# Substitutions in a nanobody against a colicin D immunity protein domain

The target was a colicin D immunity protein domain-containing protein from Pseudomonas.

Target sequence: MTIDNLIEHLDRFVSGSNISVQWAKDTETLLDEIEENEGFGKFENLFDELQEKLSLYRPGGGDHLIDEFEMKLFCLRVVSALLEER

Starting nanobody, numbered sequentially along the chain: QVQLQESGGGLVQPGGSLRLSCAASGFSISRDIMSWVRQAPGEGREWVSSIIIASSIIYYADSVKGRFTIARDNVKNTLYLLMDSLKSDDTAVYYCARSYEVGSVYKISWGQGTQVTVSS

Predicted structure:
């Protein structure tokens, strides 16, 4: 899995209707695969923050949790940062 | 203080068009992620569209793709949402949102909203 695959995965979440917790679990798996294959490199802090947000993500939100809207905005921040470093 | 002020909402017939504006003050939008978000009465917030200003990459929710266009004017420091082929489901208060970083801290600023009503 590559960073370009991560970007595509995040883009689909932002634009689409699949807001399930399974999406967050799939994203954590994708990040684990990236780390195992090549490490996070210069994106270590960014991906650590993404992992933290994913762990707090719940559709509908809750106390100390983030909802699908906040998660979409955060994914756009991640995509923006990844694109700047190309 | 950073402020976002939306305008251009109103009453429109189904199939009609509106242009929303979001005037920004206290900052330049040229390096931010700018978004349109809507909320119908009694419902949660729904993300509509965003632009990553520095790269001009644009995203739309599937529900509005092909009908809505996000645009910017860096000289006027203004974000626009051009809405065509409006449906009753588009009725909502529309908010402009600014996403930015201060140091390592991610922040979101919100406008006060503008009402869009599509009468059936």
């Amino acid at each position: 899995m590559t960073i370009d695959n991560l970007i595509e995965h995040l883009d689909r979440f932002v634009s689409g209707s699949n807001i399930s917790v399974q999406w967050a679990k799939d994203t954590e798996t994708l990040l684990d695969e990236i780390e195992e294959n090549e490490g996070f490199g210069k994106f270590e802090n960014l991906f650590d923050e993404l992992q933290e947000k994913l762990s707090l993500y719940r559709p509908g939100g809750g106390d100390h949790l983030i909802d699908e809207f906040e998660m979409k905005l955060f994914c756009l921040r991640v995509v923006s940062a990844l694109l700047e470093e190309r | 203080q950073v402020q976002l002020q939306e305008s251009g909402g109103g009453l429109v017939q189904p199939g009609g068009s509106l242009r929303l504006s979001c005037a920004a003050s206290g900052f330049s939008i040229s390096r931010d992620i700018m978004s349109w978000v809507r909320q119908a009465p009694g419902e949660g917030r729904e993300w509509v569209s965003s632009i990553i200003i520095a790269s001009s990459i644009i995203y739309y929710a599937d529900s509005v793709k092909g009908r809505f266009t996000i645009a910017r004017d860096n000289v006027k420091n203004t974000l626009y949402l051009l809405m065509d082929s409006l449906k009753s489901d588009d009725t909502a208060v529309y908010y402009c949102a600014r996403s930015y970083e201060v140091g390592s801290v991610y922040k979101i600023s919100w406008g006060q909203g503008t009402q869009v009503t599509v009468s059936s």

All structures and binding effects described here were computed, and none was measured.

## 1. R31S+E101D

In the R31S+E101D variant, the binder's predicted hold on the target was essentially unchanged. In CDR1, S31 gave up a marginal contact with target E84, while in CDR3, D101 gained a salt bridge with target R77. The starting design remained the parent.

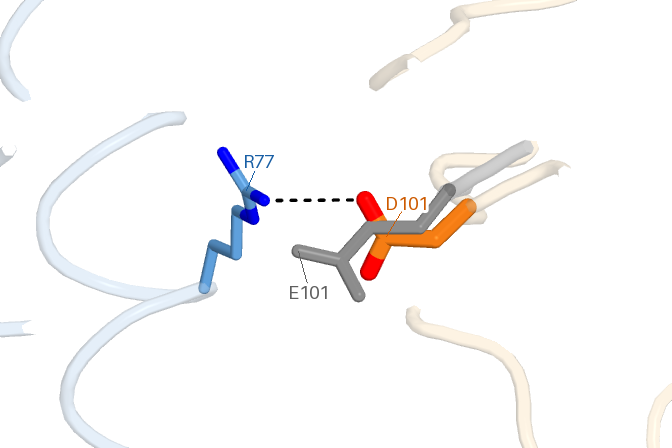
E101D beside target R77, with the old side chain gray, the new one orange and the target blue. Here and below, any dashes link polar atoms that lie close in one sampled model; the text goes by what most predictions agree on, which may be fewer bonds.

## 2. I53P+Y106F

The I53P+Y106F variant was predicted to bind tighter than the parent, and replaced it. P53 in CDR2 only grazed target S80. Binder Y106 had rested against target R77, whereas F106 also reached L73 and F74. Losing the hydroxyl may have suited this nonpolar patch, although neither substitution was tested alone.

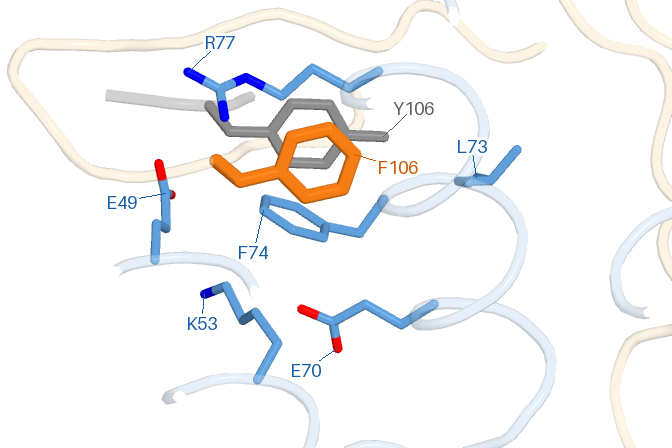
Y106F among target E49, K53, L73, F74 and R77.

## 3. E101Q+F106I

The modelled interaction of the E101Q+F106I variant lost strength against the parent, which was kept. Binder E101 had by now formed a salt bridge with target R77, which neutral Q101 replaced with a hydrogen bond and packing. Binder I106 retained target F74 but lost L73 and R77. Either change could have contributed.

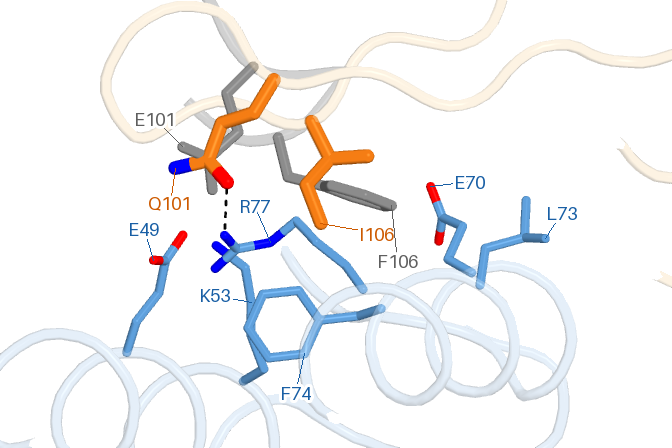
E101Q+F106I near target L73, F74 and R77.

## 4. I33Y

I33Y yielded a far looser predicted binder and was discarded. I33 in CDR1 had lain against target L76 and R77. The variant could not be placed reliably on the target, so crowding by the larger ring was only a possible explanation.

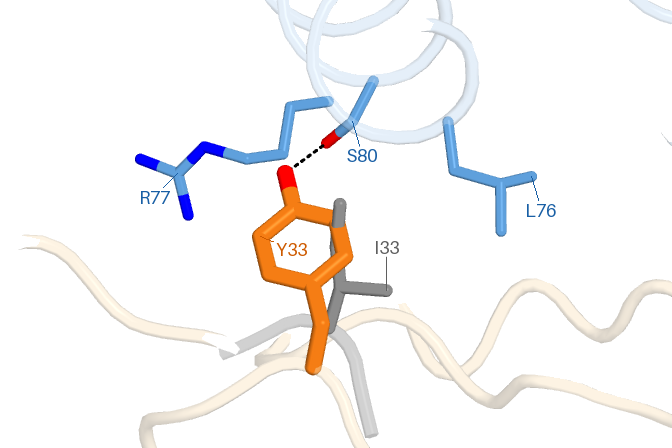
I33Y with target L76, R77 and S80.

## 5. S99L

Introducing S99L improved predicted binding, giving a new parent. S99 in CDR3 had scarcely reached target L73, whereas leucine packed against it, probably burying more nonpolar surface. Other contacts shifted too: binder S50 met target L76 and binder A54 met target L83, while binder R45 lost a salt bridge to target D67.

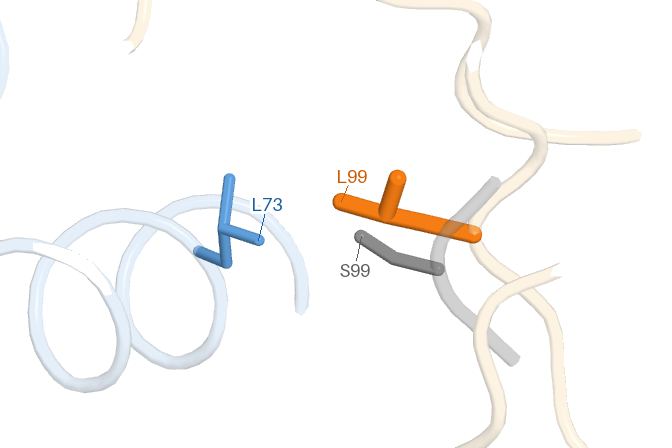
S99L beside target L73.

## 6. I33V+V102D+V105R

The predicted effect of I33V+V102D+V105R on binding was an improvement, and all three were carried forward. Binder V33 sat more lightly on target L76 and S80, and position 102 still made no lasting contact.

Unlike the valine it replaced, binder R105 formed salt bridges with target E49 and E52, despite the like charge of K53 nearby. Binder F106 gained a backbone hydrogen bond to target E49, while framework hydrogen bonds to target S15 disappeared. Charge pairing was a plausible source of the gain, but was not isolated here.

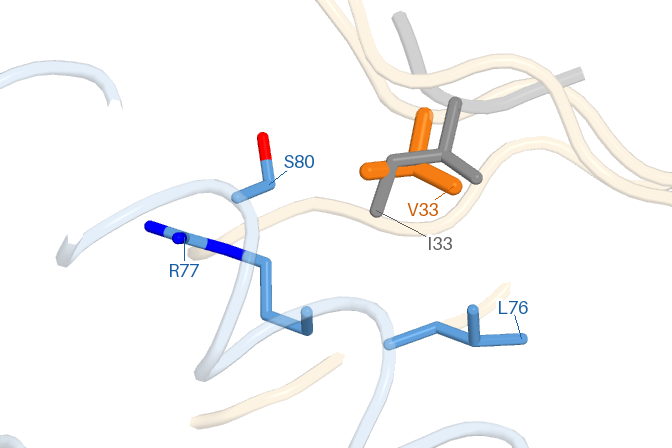
I33V facing target L76, R77 and S80.

## 7. Y100F

In the Y100F variant, the computed hold on the target was about the same. Either ring only brushed target R77, suggesting that the hydroxyl at this CDR3 position mattered little. The parent kept Y100.

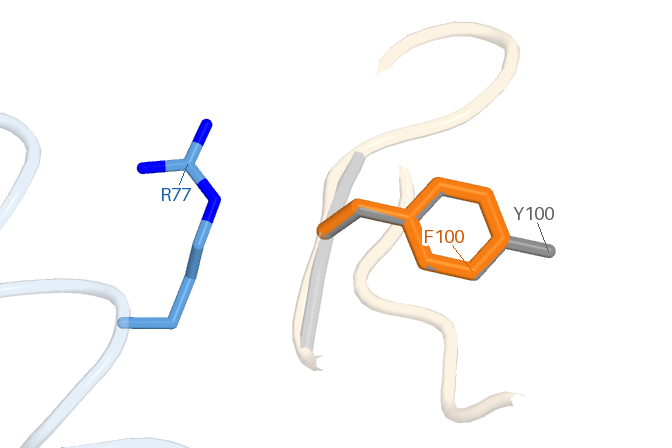
Y100F near target R77.

## 8. F106Y+I108L

Compared with the parent, F106Y+I108L was predicted to bind far more weakly and was dropped. Binder L108 packed more closely on target L73. Binder Y106, however, kept only target R77, losing K53, L73, F74 and the backbone bond to E49. The hydroxyl may have unsettled the ring in this setting, but its effect could not be separated from that of I108L.

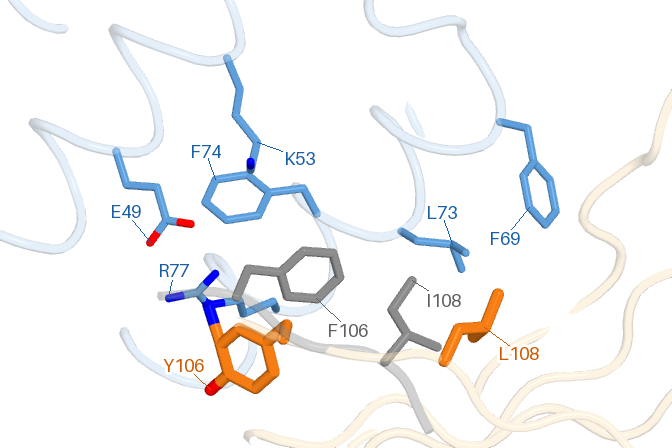
F106Y+I108L with target E49, K53, L73, F74 and R77.

## 9. P53Y+R105I+F106I

The modelled interaction of P53Y+R105I+F106I lost much of its strength against the parent, which was retained. Binder position 53 stayed peripheral. Uncharged I105 forfeited the salt bridges to target E49 and E52, and I106 held only target F74 and R77. These CDR3 losses seemed the likelier cause.

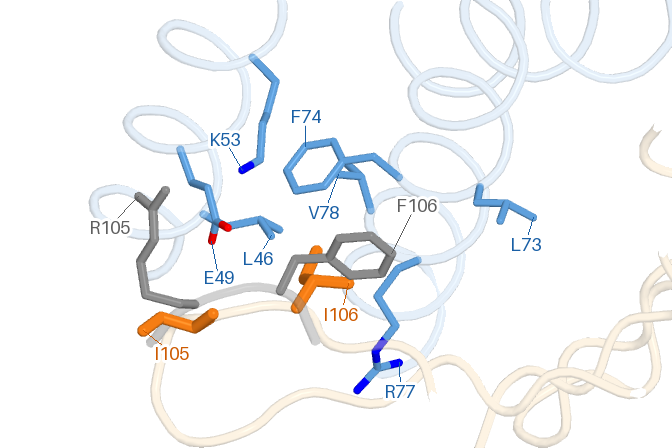
R105I+F106I near target E49, K53, L73, F74 and R77.

## 10. F106V

F106V, applied alone, yielded a far looser predicted binder and was not kept. Valine still touched target F74 and R77, but lost K53, L73 and the backbone bond to E49. New contacts elsewhere did not compensate. The short, branched side chain apparently could not span the surface that the ring had covered.

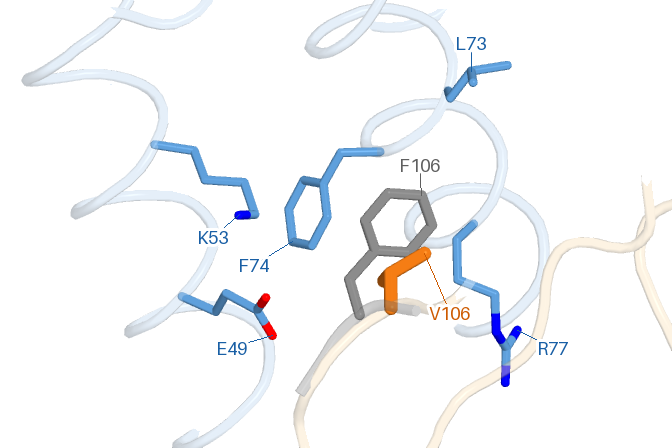
F106V among target E49, K53, L73, F74 and R77.

## 11. V33L+S50K

Introducing V33L+S50K brought a steep decline in predicted binding, so the parent stood. Binder V33 and S50 had both bordered target L76. No reliable complex emerged, but larger side chains, one of them charged, may have been hard to accommodate beside that leucine.

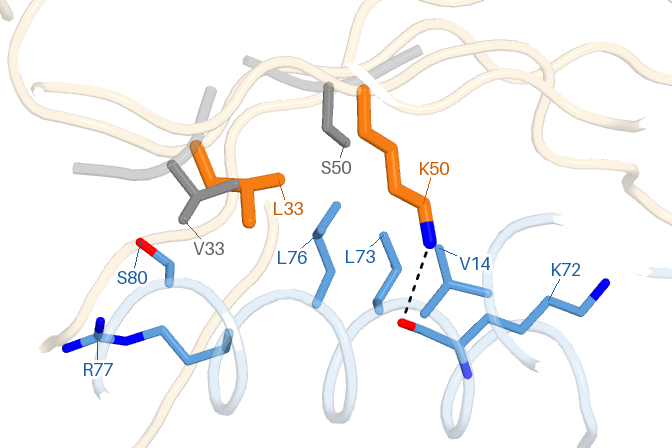
V33L+S50K with target V14, L73, L76, R77 and S80.

## 12. S50M+E101Q+S104R

The computed effect of S50M+E101Q+S104R on binding was a large reduction, and the variant was discarded. In the parent, S50 touched target L76, E101 paired with target R77, and S104 skimmed target N45 and E49. The variant had no dependable pose to explain the loss, although it again enlarged binder position 50.

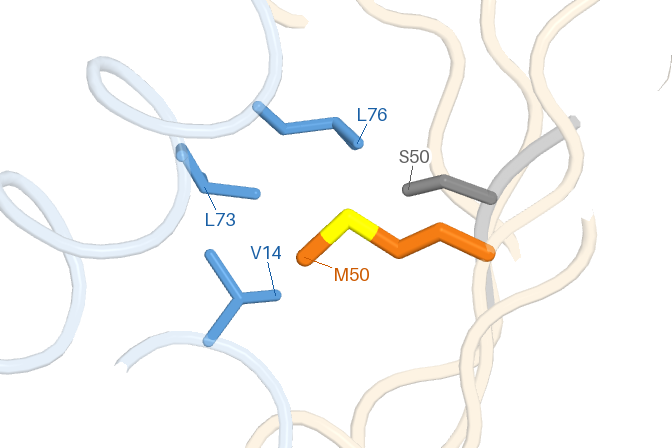
S50M near target V14, L73 and L76.

## 13. R105D

In the R105D variant, the binder's predicted hold was far weaker, and R105 was retained. Aspartate lost the salt bridges to target E49 and E52, whose negative charges probably repelled it. The neighboring binder F106 also lost its backbone bond to target E49, suggesting that the disturbance spread along the loop.

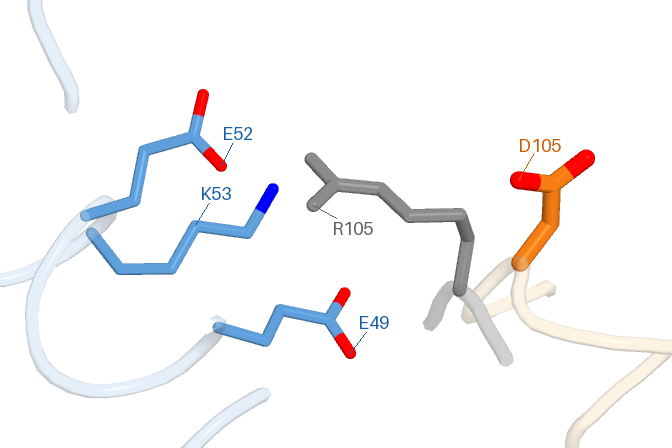
R105D beside target E49, E52 and K53.

## 14. I52L+E101L

The I52L+E101L variant was predicted to bind tighter than the parent and took its place. L52 in CDR2 rested on target S80, as isoleucine had. Binder L101 exchanged the salt bridge with target R77 for packing against L46 and R77. Arginine has a nonpolar stem as well as a charged tip, which may explain why leucine suited it, although the two substitutions were only tested together.

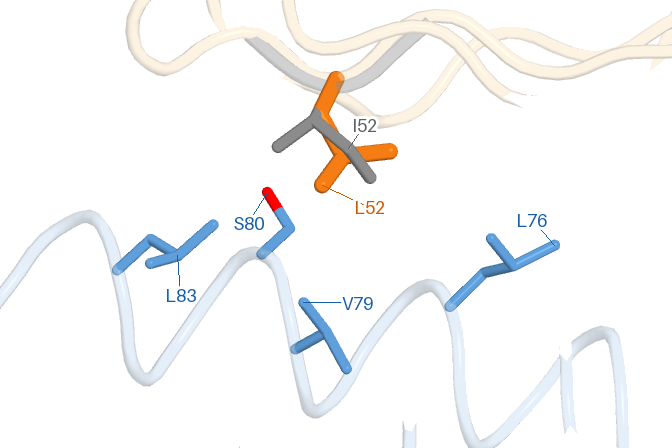
I52L with target L76, V79, S80 and L83.

## 15. F106Y+K107G

The modelled interaction of F106Y+K107G roughly kept the strength of the parent, which stayed in place. Binder Y106 lost target L73 and the backbone bond to E49, while position 107 made no stable contact before or after. Binder L99 gained packing on target R77, but the contacts did not clearly explain why tyrosine was tolerated here.

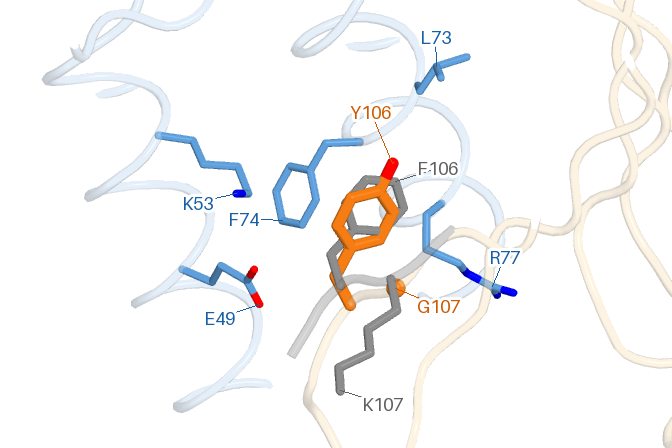
F106Y+K107G near target E49, L73, F74 and R77.

## 16. I57W+Y100K+I108M

I57W+Y100K+I108M yielded a much looser predicted binder and was set aside. Binder W57 and M108 made firmer contact with target L83 and L73, respectively, while K100 lost a faint contact with target R77. Elsewhere, binder L101 and S104 lost their packing on target L46 and N45. A shift in CDR3 may have outweighed the local gains.

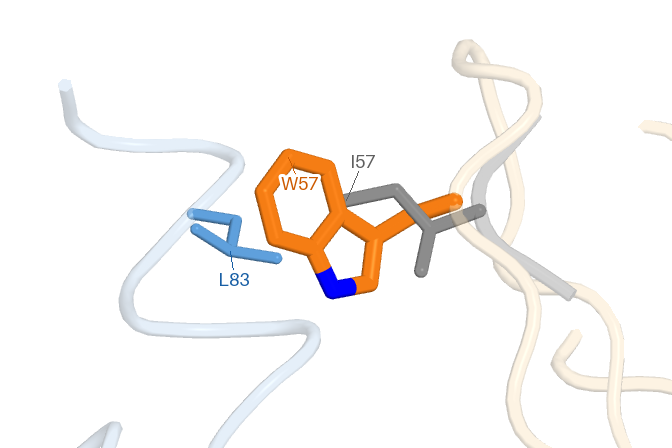
I57W beside target L83.

## 17. L99W+R105Y

Introducing L99W+R105Y caused a sharp decline in expected binding, and neither was kept. Binder L99 had nestled against target L73 and L76, whereas R105 only grazed target E49 in this parent. Tryptophan may have been too bulky, but there was no trustworthy pose to confirm it.

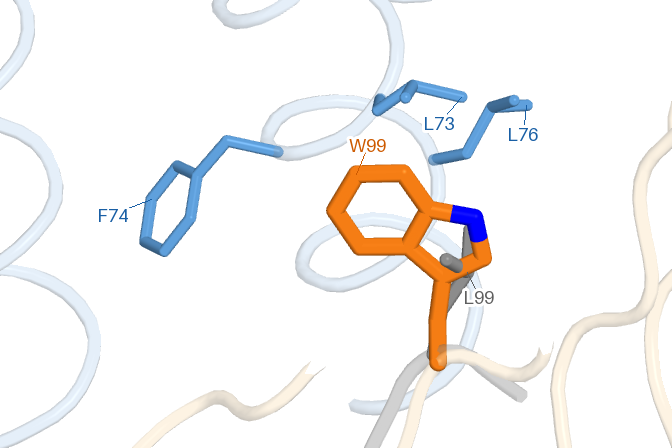
L99W with target L73, F74 and L76.

## 18. L52I+S104G+F106Y

The predicted effect of L52I+S104G+F106Y on binding was a reduction, leaving the parent unchanged. Binder I52 still met target S80, but G104 had no side chain to rest on target N45. Binder Y106 kept the backbone bond to target E49 yet again lost L73. Either packing loss could have mattered.

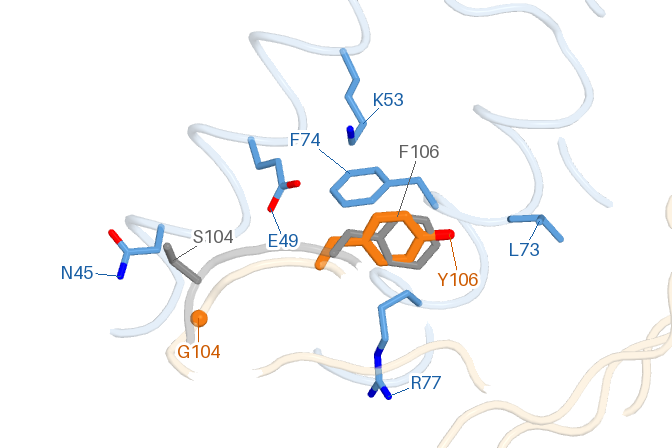
S104G+F106Y near target N45, E49, L73, F74 and R77.

## The best design and what the predictions favored

The best design was variant 14, which carried I33V+I52L+I53P+S99L+E101L+V102D+V105R+Y106F. It was predicted to bind far better than the starting nanobody, with a confidently modelled interface.

Final sequence: QVQLQESGGGLVQPGGSLRLSCAASGFSISRDVMSWVRQAPGEGREWVSSILPASSIIYYADSVKGRFTIARDNVKNTLYLLMDSLKSDDTAVYYCARLYLDGSRFKISWGQGTQVTVSS

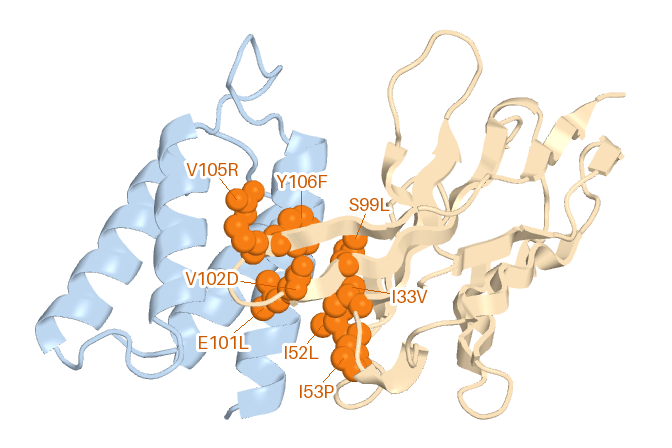
The final complex, with the target pale blue, the binder pale orange and side chains that differ from the start as orange spheres.

The predictions favored nonpolar coverage of the target's helical surface around F69, L73, F74, L76 and R77. Binder framework residues V37, R45, W47 and W110 supplied part of it, and binder Y59 hydrogen-bonded to target D11, though none of these was varied.

In CDR3, single substitutions supported leucine over serine at 99 and phenylalanine over valine at 106, with both preferred residues packing on target L73. Tyrosine at 106 never held that contact, although one combination tolerated it. Binder V33, L52, L101 and R105 entered only in combinations, so their individual benefits were less certain, and the salt bridges of R105 did not persist in the final model.

The predictions argued most directly against aspartate at binder position 105, valine at 106 and tyrosine at 33. Combined variants also cautioned against long side chains at 50 and tryptophan at 99. Overall, they favored compact residues beside target L76, leucine and phenylalanine against target L73, and no negative charge facing target E49 and E52.